The surface this minibinder covers on bacterial Cas2, a CRISPR-associated endoribonuclease, consists of an exposed strand edge, a neighboring helical face and the loops around them. All structures and binding effects described here came from computation, not experiment.

Target sequence: MSMTVVVTRNVSARVRGFLASAMLEVAPGVYTAPRISPAVRERVWAVLSDWFPNEDEASIVMVYQQRDLAGGQAVLTLGSPPIDFVEVDGLVLARRNPSCTER

Starting binder, 81 residues: SMIIRMTKLSPNRLLVEAEAPASATLKANVDKDGKVTITAILGGEAISLPFGRLPNYRLIKRSSSKEDGRRRLTLIFEKVQ

Predicted starting complex, target first:
Amino acid sequence: MSMTVVVTRNVSARVRGFLASAMLEVAPGVYTAPRISPAVRERVWAVLSDWFPNEDEASIVMVYQQRDLAGGQAVLTLGSPPIDFVEVDGLVLARRNPSCTER
Amino acid sequence: SMIIRMTKLSPNRLLVEAEAPASATLKANVDKDGKVTITAILGGEAISLPFGRLPNYRLIKRSSSKEDGRRRLTLIFEKVQ
Repeated sequence: MSMTVVVTRNVSARVRGFLASAMLEVAPGVYTAPRISPAVRERVWAVLSDWFPNEDEASIVMVYQQRDLAGGQAVLTLGSPPIDFVEVDGLVLARRNPSCTER
Repeated sequence: SMIIRMTKLSPNRLLVEAEAPASATLKANVDKDGKVTITAILGGEAISLPFGRLPNYRLIKRSSSKEDGRRRLTLIFEKVQ
């Protein structure tokens, strides 16, 4: 059992209601589950991925511990977050893309 | 770490990208119910991540590349009409 975090932006009430049924919303759009089984986590992600094509400009990021992976975590995303994720020495870090149109 | 991202390419197409170290082999399996599993094989160990379900899509393109010491697997799904 390990901590799982889901961070959402611009998701529908349907998605928010679903996540609240399985996880604790600790801030607007931020859901946690300190002891969620891999099977339940996979089921949660399967529902989100099934619904995601019908969401409008939504983004969803799931982060959880995976000891078998370098850095000890997995990062799964739906949509295009404004921040790129990079891996450095086994850690997944957030980085702004320097070639982006941001000025 | 393994990074998996899904984005919308168009109203009818989805892009799934997986990245891992260049020494890894990346595989994808999509079953008849649309369940997508990404598997990384690194140092003789295989780690499979059930990524999600896309029951209304079919896989139309699969490609693999290696750049800057990273292995990338790219999948394109198209909505079933």

The binder's first strand paired with the target backbone at V75, T77 and G79, while its fifth strand reached target W45 and L69. Each mutant was made from and compared with the current lead, initially this design. Substitutions always refer to the binder.

M6Q/I47F/S64E changed a first-strand methionine nestled against target S49, F52 and L78, an isoleucine resting on target D68 and L69, and a serine with no steady contact. Predicted affinity fell sharply, and the binder could not be reliably placed. A polar amide may suit the methionine's largely nonpolar site poorly, though the other substitutions could have contributed.

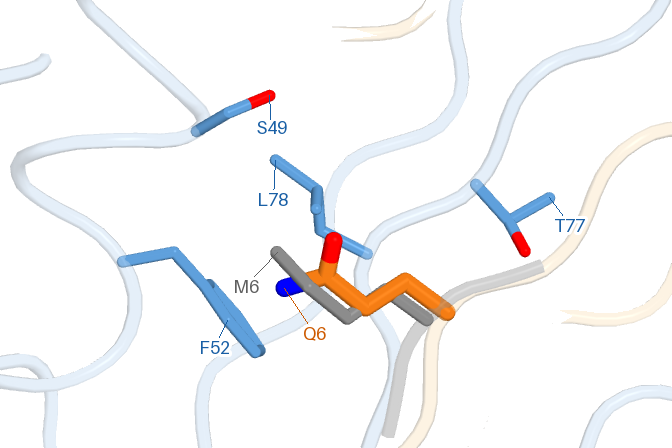
M6Q beside target S49, F52 and L78, with the old side chain in gray, the new one in orange and target residues in blue. The close-ups each come from a single predicted structure, whose polar contacts are dashed; the discussion ignores those that don't recur across predictions.

A24Y/Y57W enlarged a loop alanine that had no regular partner and a tyrosine lying against target P53. Predicted binding improved, making this the current lead. Y24 reached target L69 and A70 and hydrogen-bonded to the A70 backbone, while W57 stayed on P53. Binder I3 also met target V75, although binder S1 lost hydrogen bonds. The new loop contact probably helped, since tyrosine offers both a broad ring and a hydroxyl.

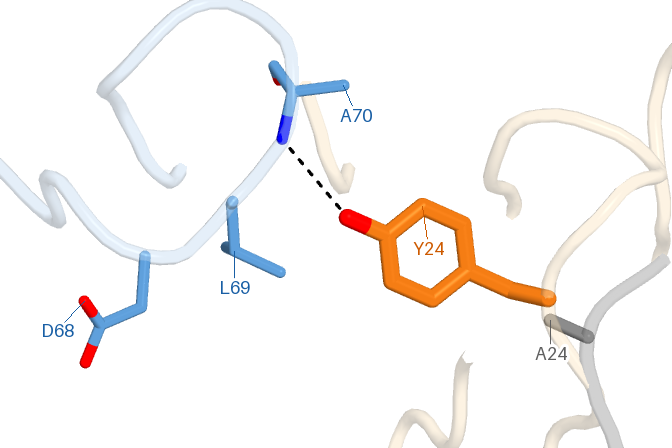
A24Y near target D68, L69 and A70.

M6L/P50E replaced the methionine on target S49, F52 and L78, and a fifth-strand proline against target E42. The result was a predicted loss. L6 kept the strand pairing but no longer reached target S49, and E50 sat close to the likewise negative E42. Shorter reach and charge repulsion were both plausible costs.

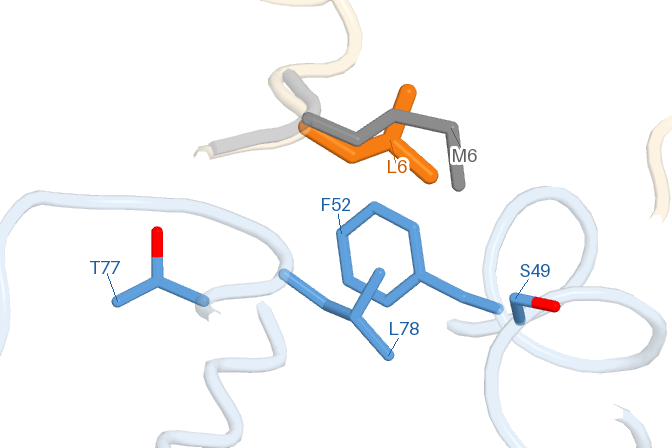
M6L among target S49, F52 and L78.

T7N/F51L altered a threonine touching target G79 and a phenylalanine lying on target W45 and L76. Predicted affinity decreased. N7 added hydrogen bonds to target S80, but L51 lost L76, and its backbone hydrogen bond moved from target W45 to S49. Removing the ring, along with packing lost nearby, may have outweighed the new bonds.

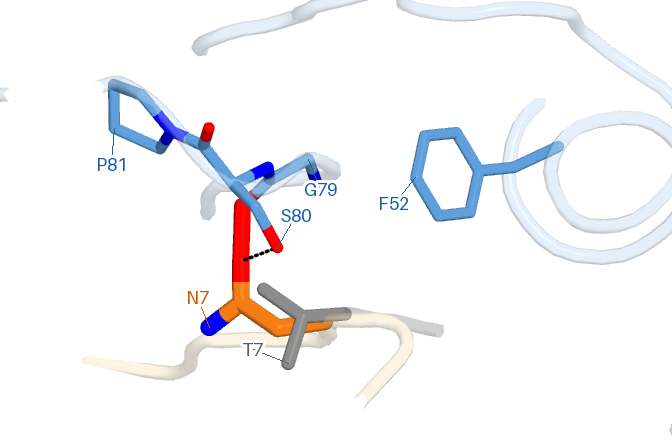
T7N beside target G79, S80 and P81.

Y24T/R70M exchanged the tyrosine on target L69 and A70 and a seventh-strand arginine against target E87. Predicted binding was reduced. M70 touched target V86 and E87, but T24 made no lasting contact, suggesting that threonine was too short to bridge the gap.

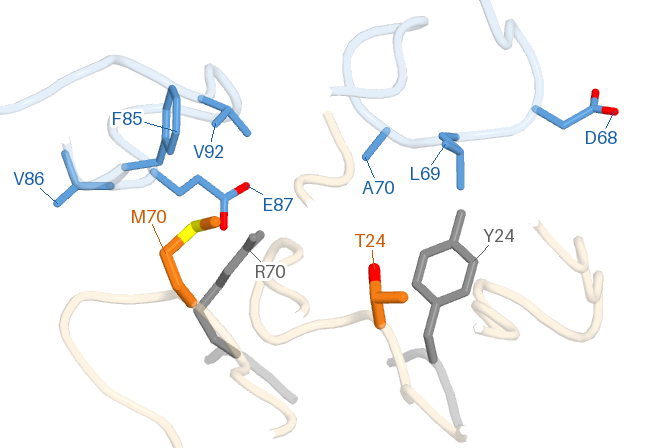
R70M and Y24T with target L69, A70, V86 and E87.

R5Y/L49F put aromatic rings in place of an arginine lying on target T77 and a leucine grazing target Y64, Q66, L69 and A74. A large predicted loss followed, with no dependable model of the complex. The rigid rings may have crowded the interface, but there were no contacts to confirm this.

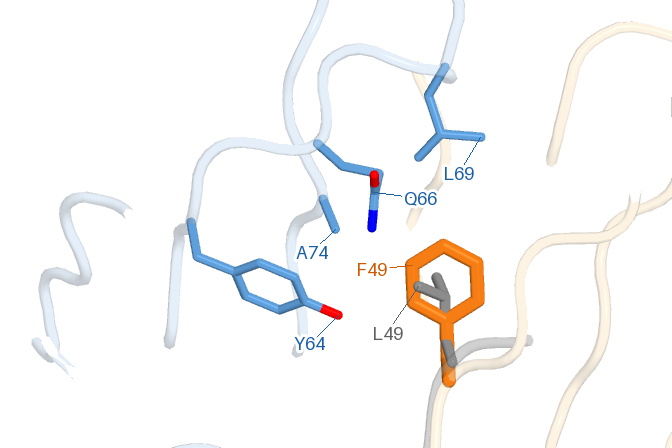
L49F among target Y64, Q66, L69 and A74.

Y24R/A40Y changed the tyrosine at target L69 and A70, plus a fourth-strand alanine just brushing L69. Predicted affinity declined. R24 hydrogen-bonded to the backbone of target D68 without replacing the ring's packing, Y40 found no steady partner, and binder I47 lost target L69. A hydrogen bond alone seemed a poor exchange for covering this loop.

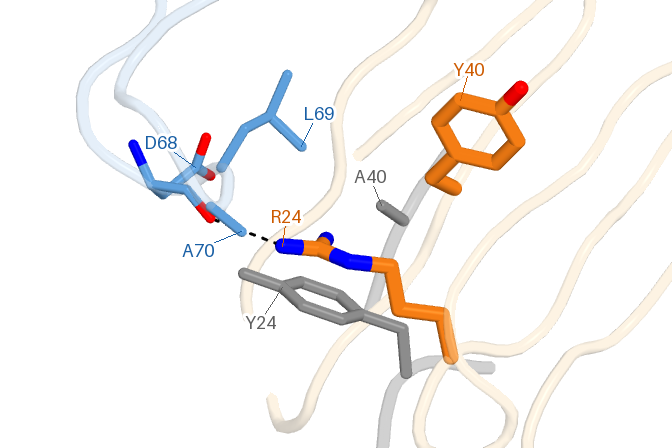
Y24R and A40Y near target D68, L69 and A70.

Y24I/I47V shrank two side chains on that loop, the tyrosine at target L69 and A70 and the isoleucine at target D68 and L69. This brought a predicted loss. I24 lost contact, and V47 retained only D68. Hydrophobicity at position 24 was apparently insufficient without tyrosine's reach.

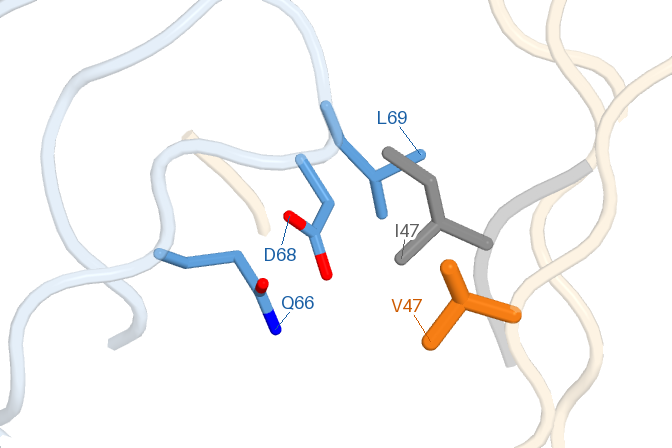
I47V beside target Q66, D68 and L69.

R5L/R70E removed the arginines resting on target T77 and E87. Predicted binding was reduced, and the bound arrangement became uncertain. Glutamate near E87 might have been repelled, and leucine might have suited the polar T77 poorly.

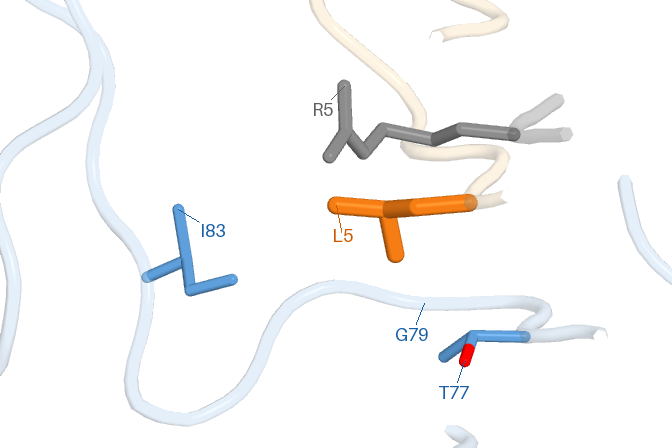
R5L with target T77, G79 and I83.

M6N/A40I substituted the methionine contacting target S49, F52 and L78 and the alanine at the fringe of target L69. Predicted affinity dropped steeply, leaving no trustworthy placement. As with glutamine, an amide at position 6 probably failed to replace the nonpolar packing, though A40I was not tested separately.

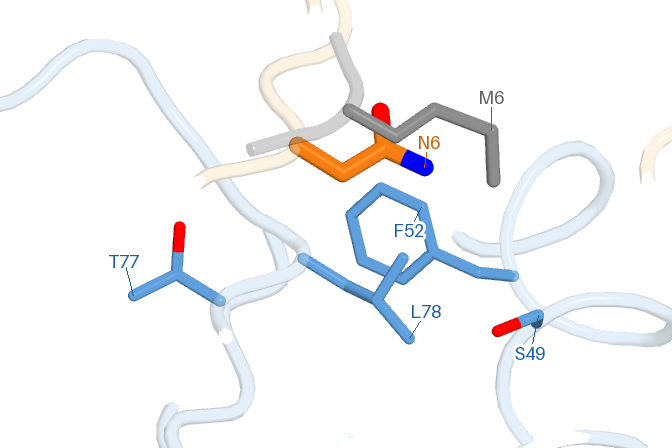
M6N among target S49, F52 and L78.

S1A/I4L/R70K made conservative changes to a serine backbone-bonded to target A70, an isoleucine on target L76 and the arginine at target E87. The outcome was a predicted loss. A1 and L4 preserved their predecessors' contacts, but K70 left E87, and packing was lost at binder I3, M6 and F51. Different branching at position 4 may have unsettled its neighbors.

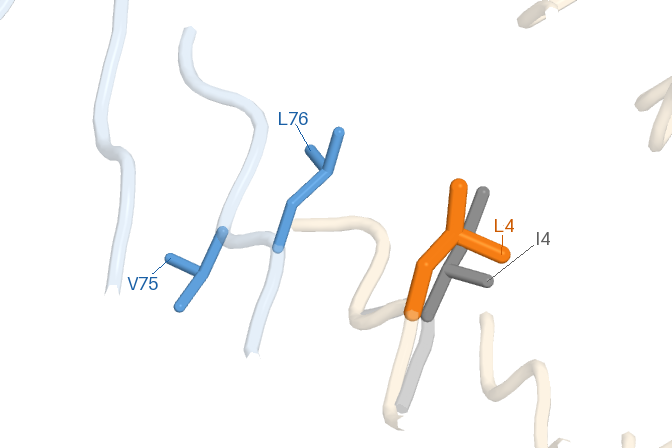
I4L beside target V75 and L76.

L14V/L49E changed a second-strand leucine on target P53 and the leucine skimming target Y64, Q66, L69 and A74. Predicted affinity decreased, and no clear binding geometry emerged. Valine may have fallen short of P53, or a charge at position 49 may have been costly to shield from water.

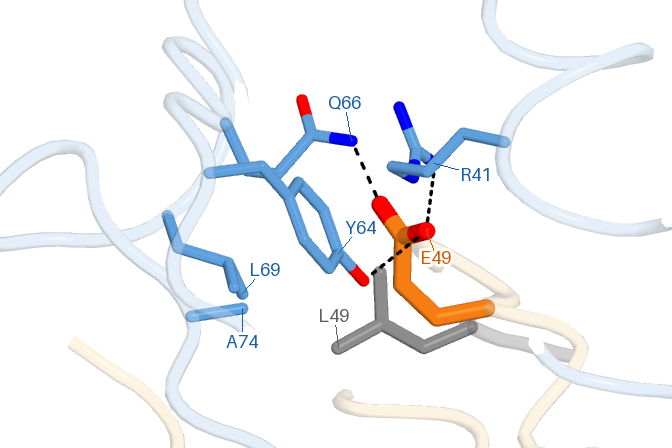
L49E with target R41, Y64, Q66, L69 and A74.

R5L/L49N replaced the arginine on target T77 and that same leucine near target Y64 and L69. Predicted binding was greatly reduced, without a reliable complex to inspect. R5L had fared less badly alongside R70E, hinting that position 49 needed nonpolar character despite its light contacts.

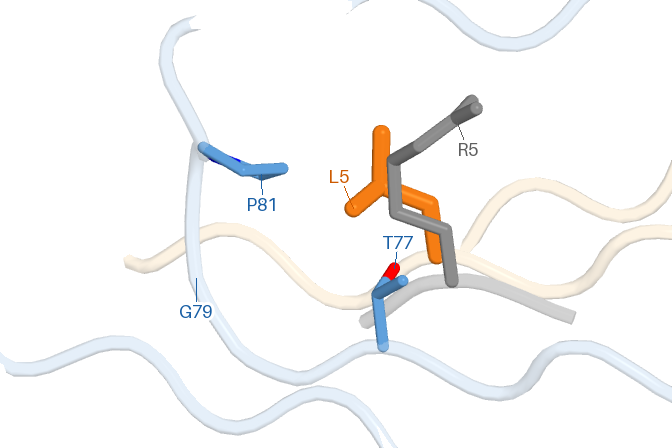
R5L near target T77, G79 and P81.

I4Y/R5Q/F51L altered the isoleucine on target L76, the arginine on target T77 and the phenylalanine spanning target W45 and L76. Predicted affinity went down. Y4 reached W45 as well as L76, and Q5 kept T77 while hydrogen-bonding to the backbone of target G79, but L51 lost the phenylalanine's packing. A ring at position 4 apparently could not stand in for one at 51.

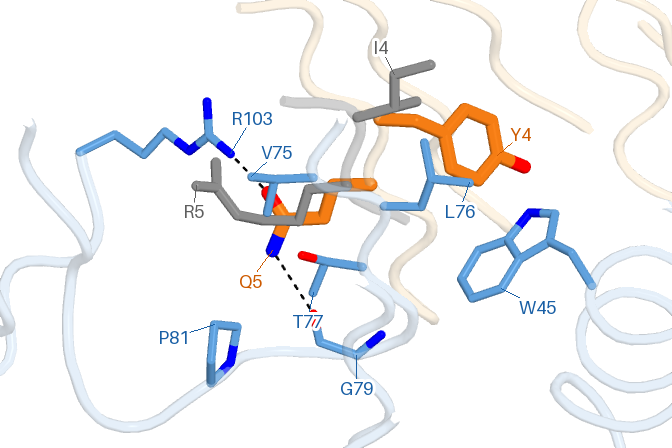
I4Y and R5Q with target W45, L76, T77 and G79.

K8R/L14V changed both a lysine and a leucine touching target P53. The lysine also lay along target F52 and hydrogen-bonded to the backbone of target P53 and E55. The predicted loss was large, and the binder's position was unresolved. Arginine's broader tip may have fitted that backbone poorly, compounding any packing lost with valine.

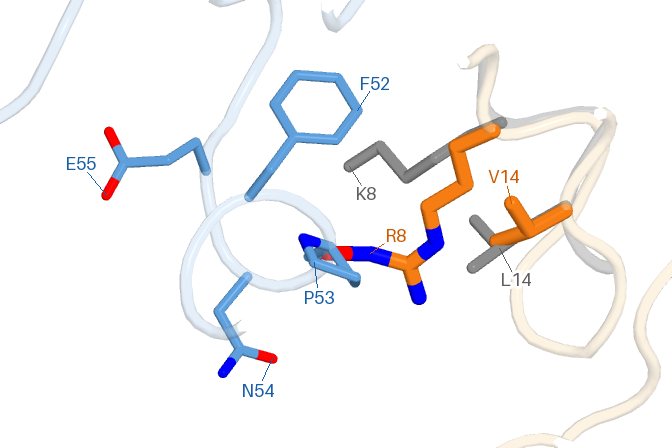
K8R and L14V beside target F52, P53 and E55.

I4S/M6F replaced two strand-pairing residues, whose side chains met target L76 and target S49, F52 and L78, respectively. Predicted affinity decreased markedly, with no convincing bound structure. Serine probably offered too little nonpolar surface, while phenylalanine may have been too bulky for methionine's place.

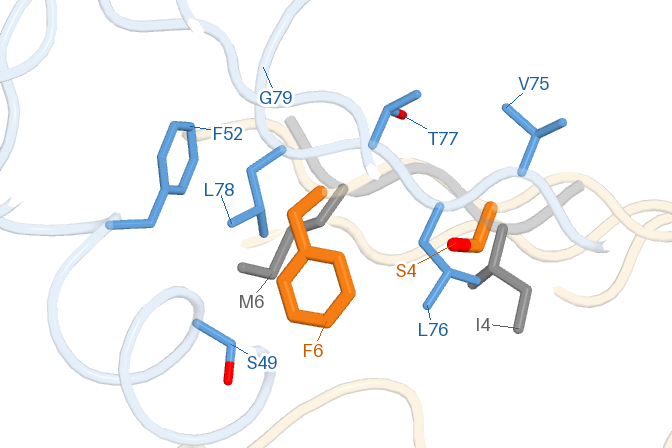
M6F and I4S with target S49, F52, L76 and L78.

R5N/L49I changed the arginine against target T77 and the leucine lightly touching target Y64, Q66, L69 and A74. This gave a predicted gain and became the current lead. N5 both touched and hydrogen-bonded to T77, while I49 remained in light contact, now with target L76 instead of A74. A short amide seemed well matched to threonine, though the reshaped nonpolar side chain may also have helped.

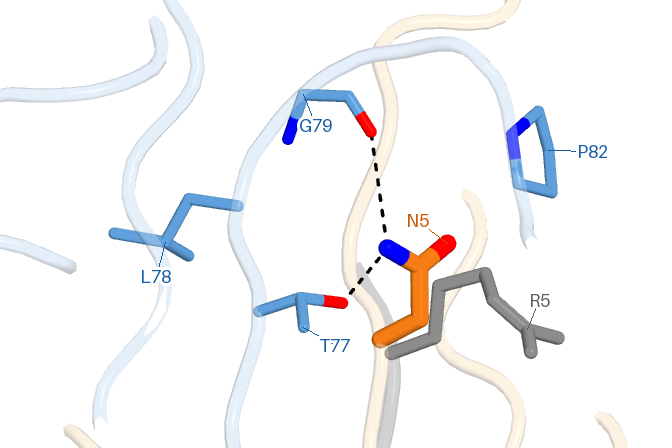
R5N beside target T77, L78 and G79.

T7N/E17R/I47V altered the threonine on target G79, a second-strand glutamate with no steady partner and the isoleucine on target D68 and L69. Predicted affinity increased, and the mutant became the current lead. N7 hydrogen-bonded to target S80, and V47 touched target Q66, D68 and L69, although binder I3 and N5 gave up some packing. R17 made no lasting contact that would explain a contribution. T7N and I47V had each appeared in a predicted loss, so their earlier companions, F51L and Y24I, may have masked a benefit.

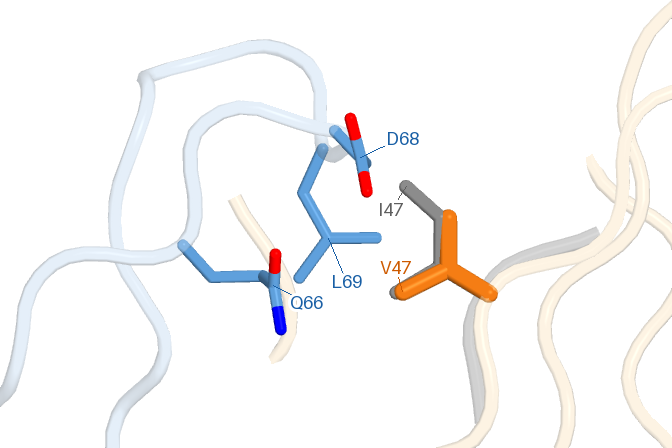
I47V with target Q66, D68 and L69.

That mutant was the best design overall. It carried R5N/T7N/E17R/A24Y/I47V/L49I/Y57W and showed a large predicted gain over the start, with a confidently modelled interface.

Final binder: SMIINMNKLSPNRLLVRAEAPASYTLKANVDKDGKVTITAILGGEAVSIPFGRLPNWRLIKRSSSKEDGRRRLTLIFEKVQ

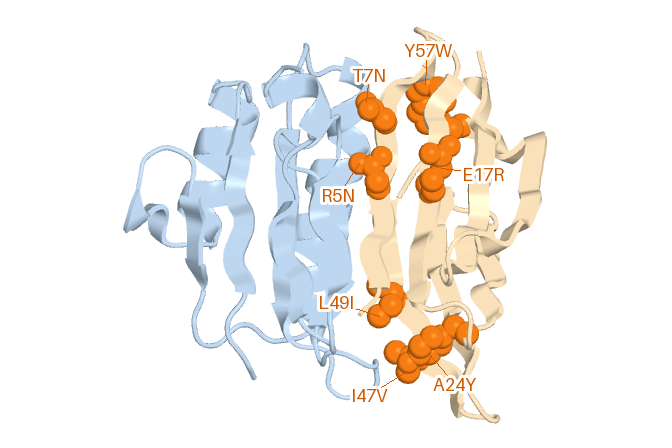
The final complex, with the target in pale blue, the binder in pale orange and side chains that differ from the start as orange spheres.

The predictions favored a binder whose first strand paired with target V75, T77 and G79 and alternated nonpolar and polar side chains. Isoleucine at binder position 4 covered target L76, and flexible methionine at 6 reached target S49, F52 and L78. Asparagines at 5 and 7 supplied hydrogen bonds to target T77 and S80. Around this strand, the favored design placed aromatic rings on separate patches: binder Y24 on target L69 and A70, binder F51 on target W45, L76 and L78, and binder W57 on target P53. It also kept binder K8 and L14 by that proline, with compact aliphatic side chains at 47 and 49.

The predictions disfavored mutants that replaced binder I4, M6, K8 or L14, removed the rings at 24 or 51, put leucine or tyrosine at 5, made 49 polar or aromatic, or brought acidic residues toward target E42 or E87. Because every mutant combined substitutions, these preferences remained inferences, best supported where a pattern recurred with different partners, as at binder positions 6, 24, 49 and 51.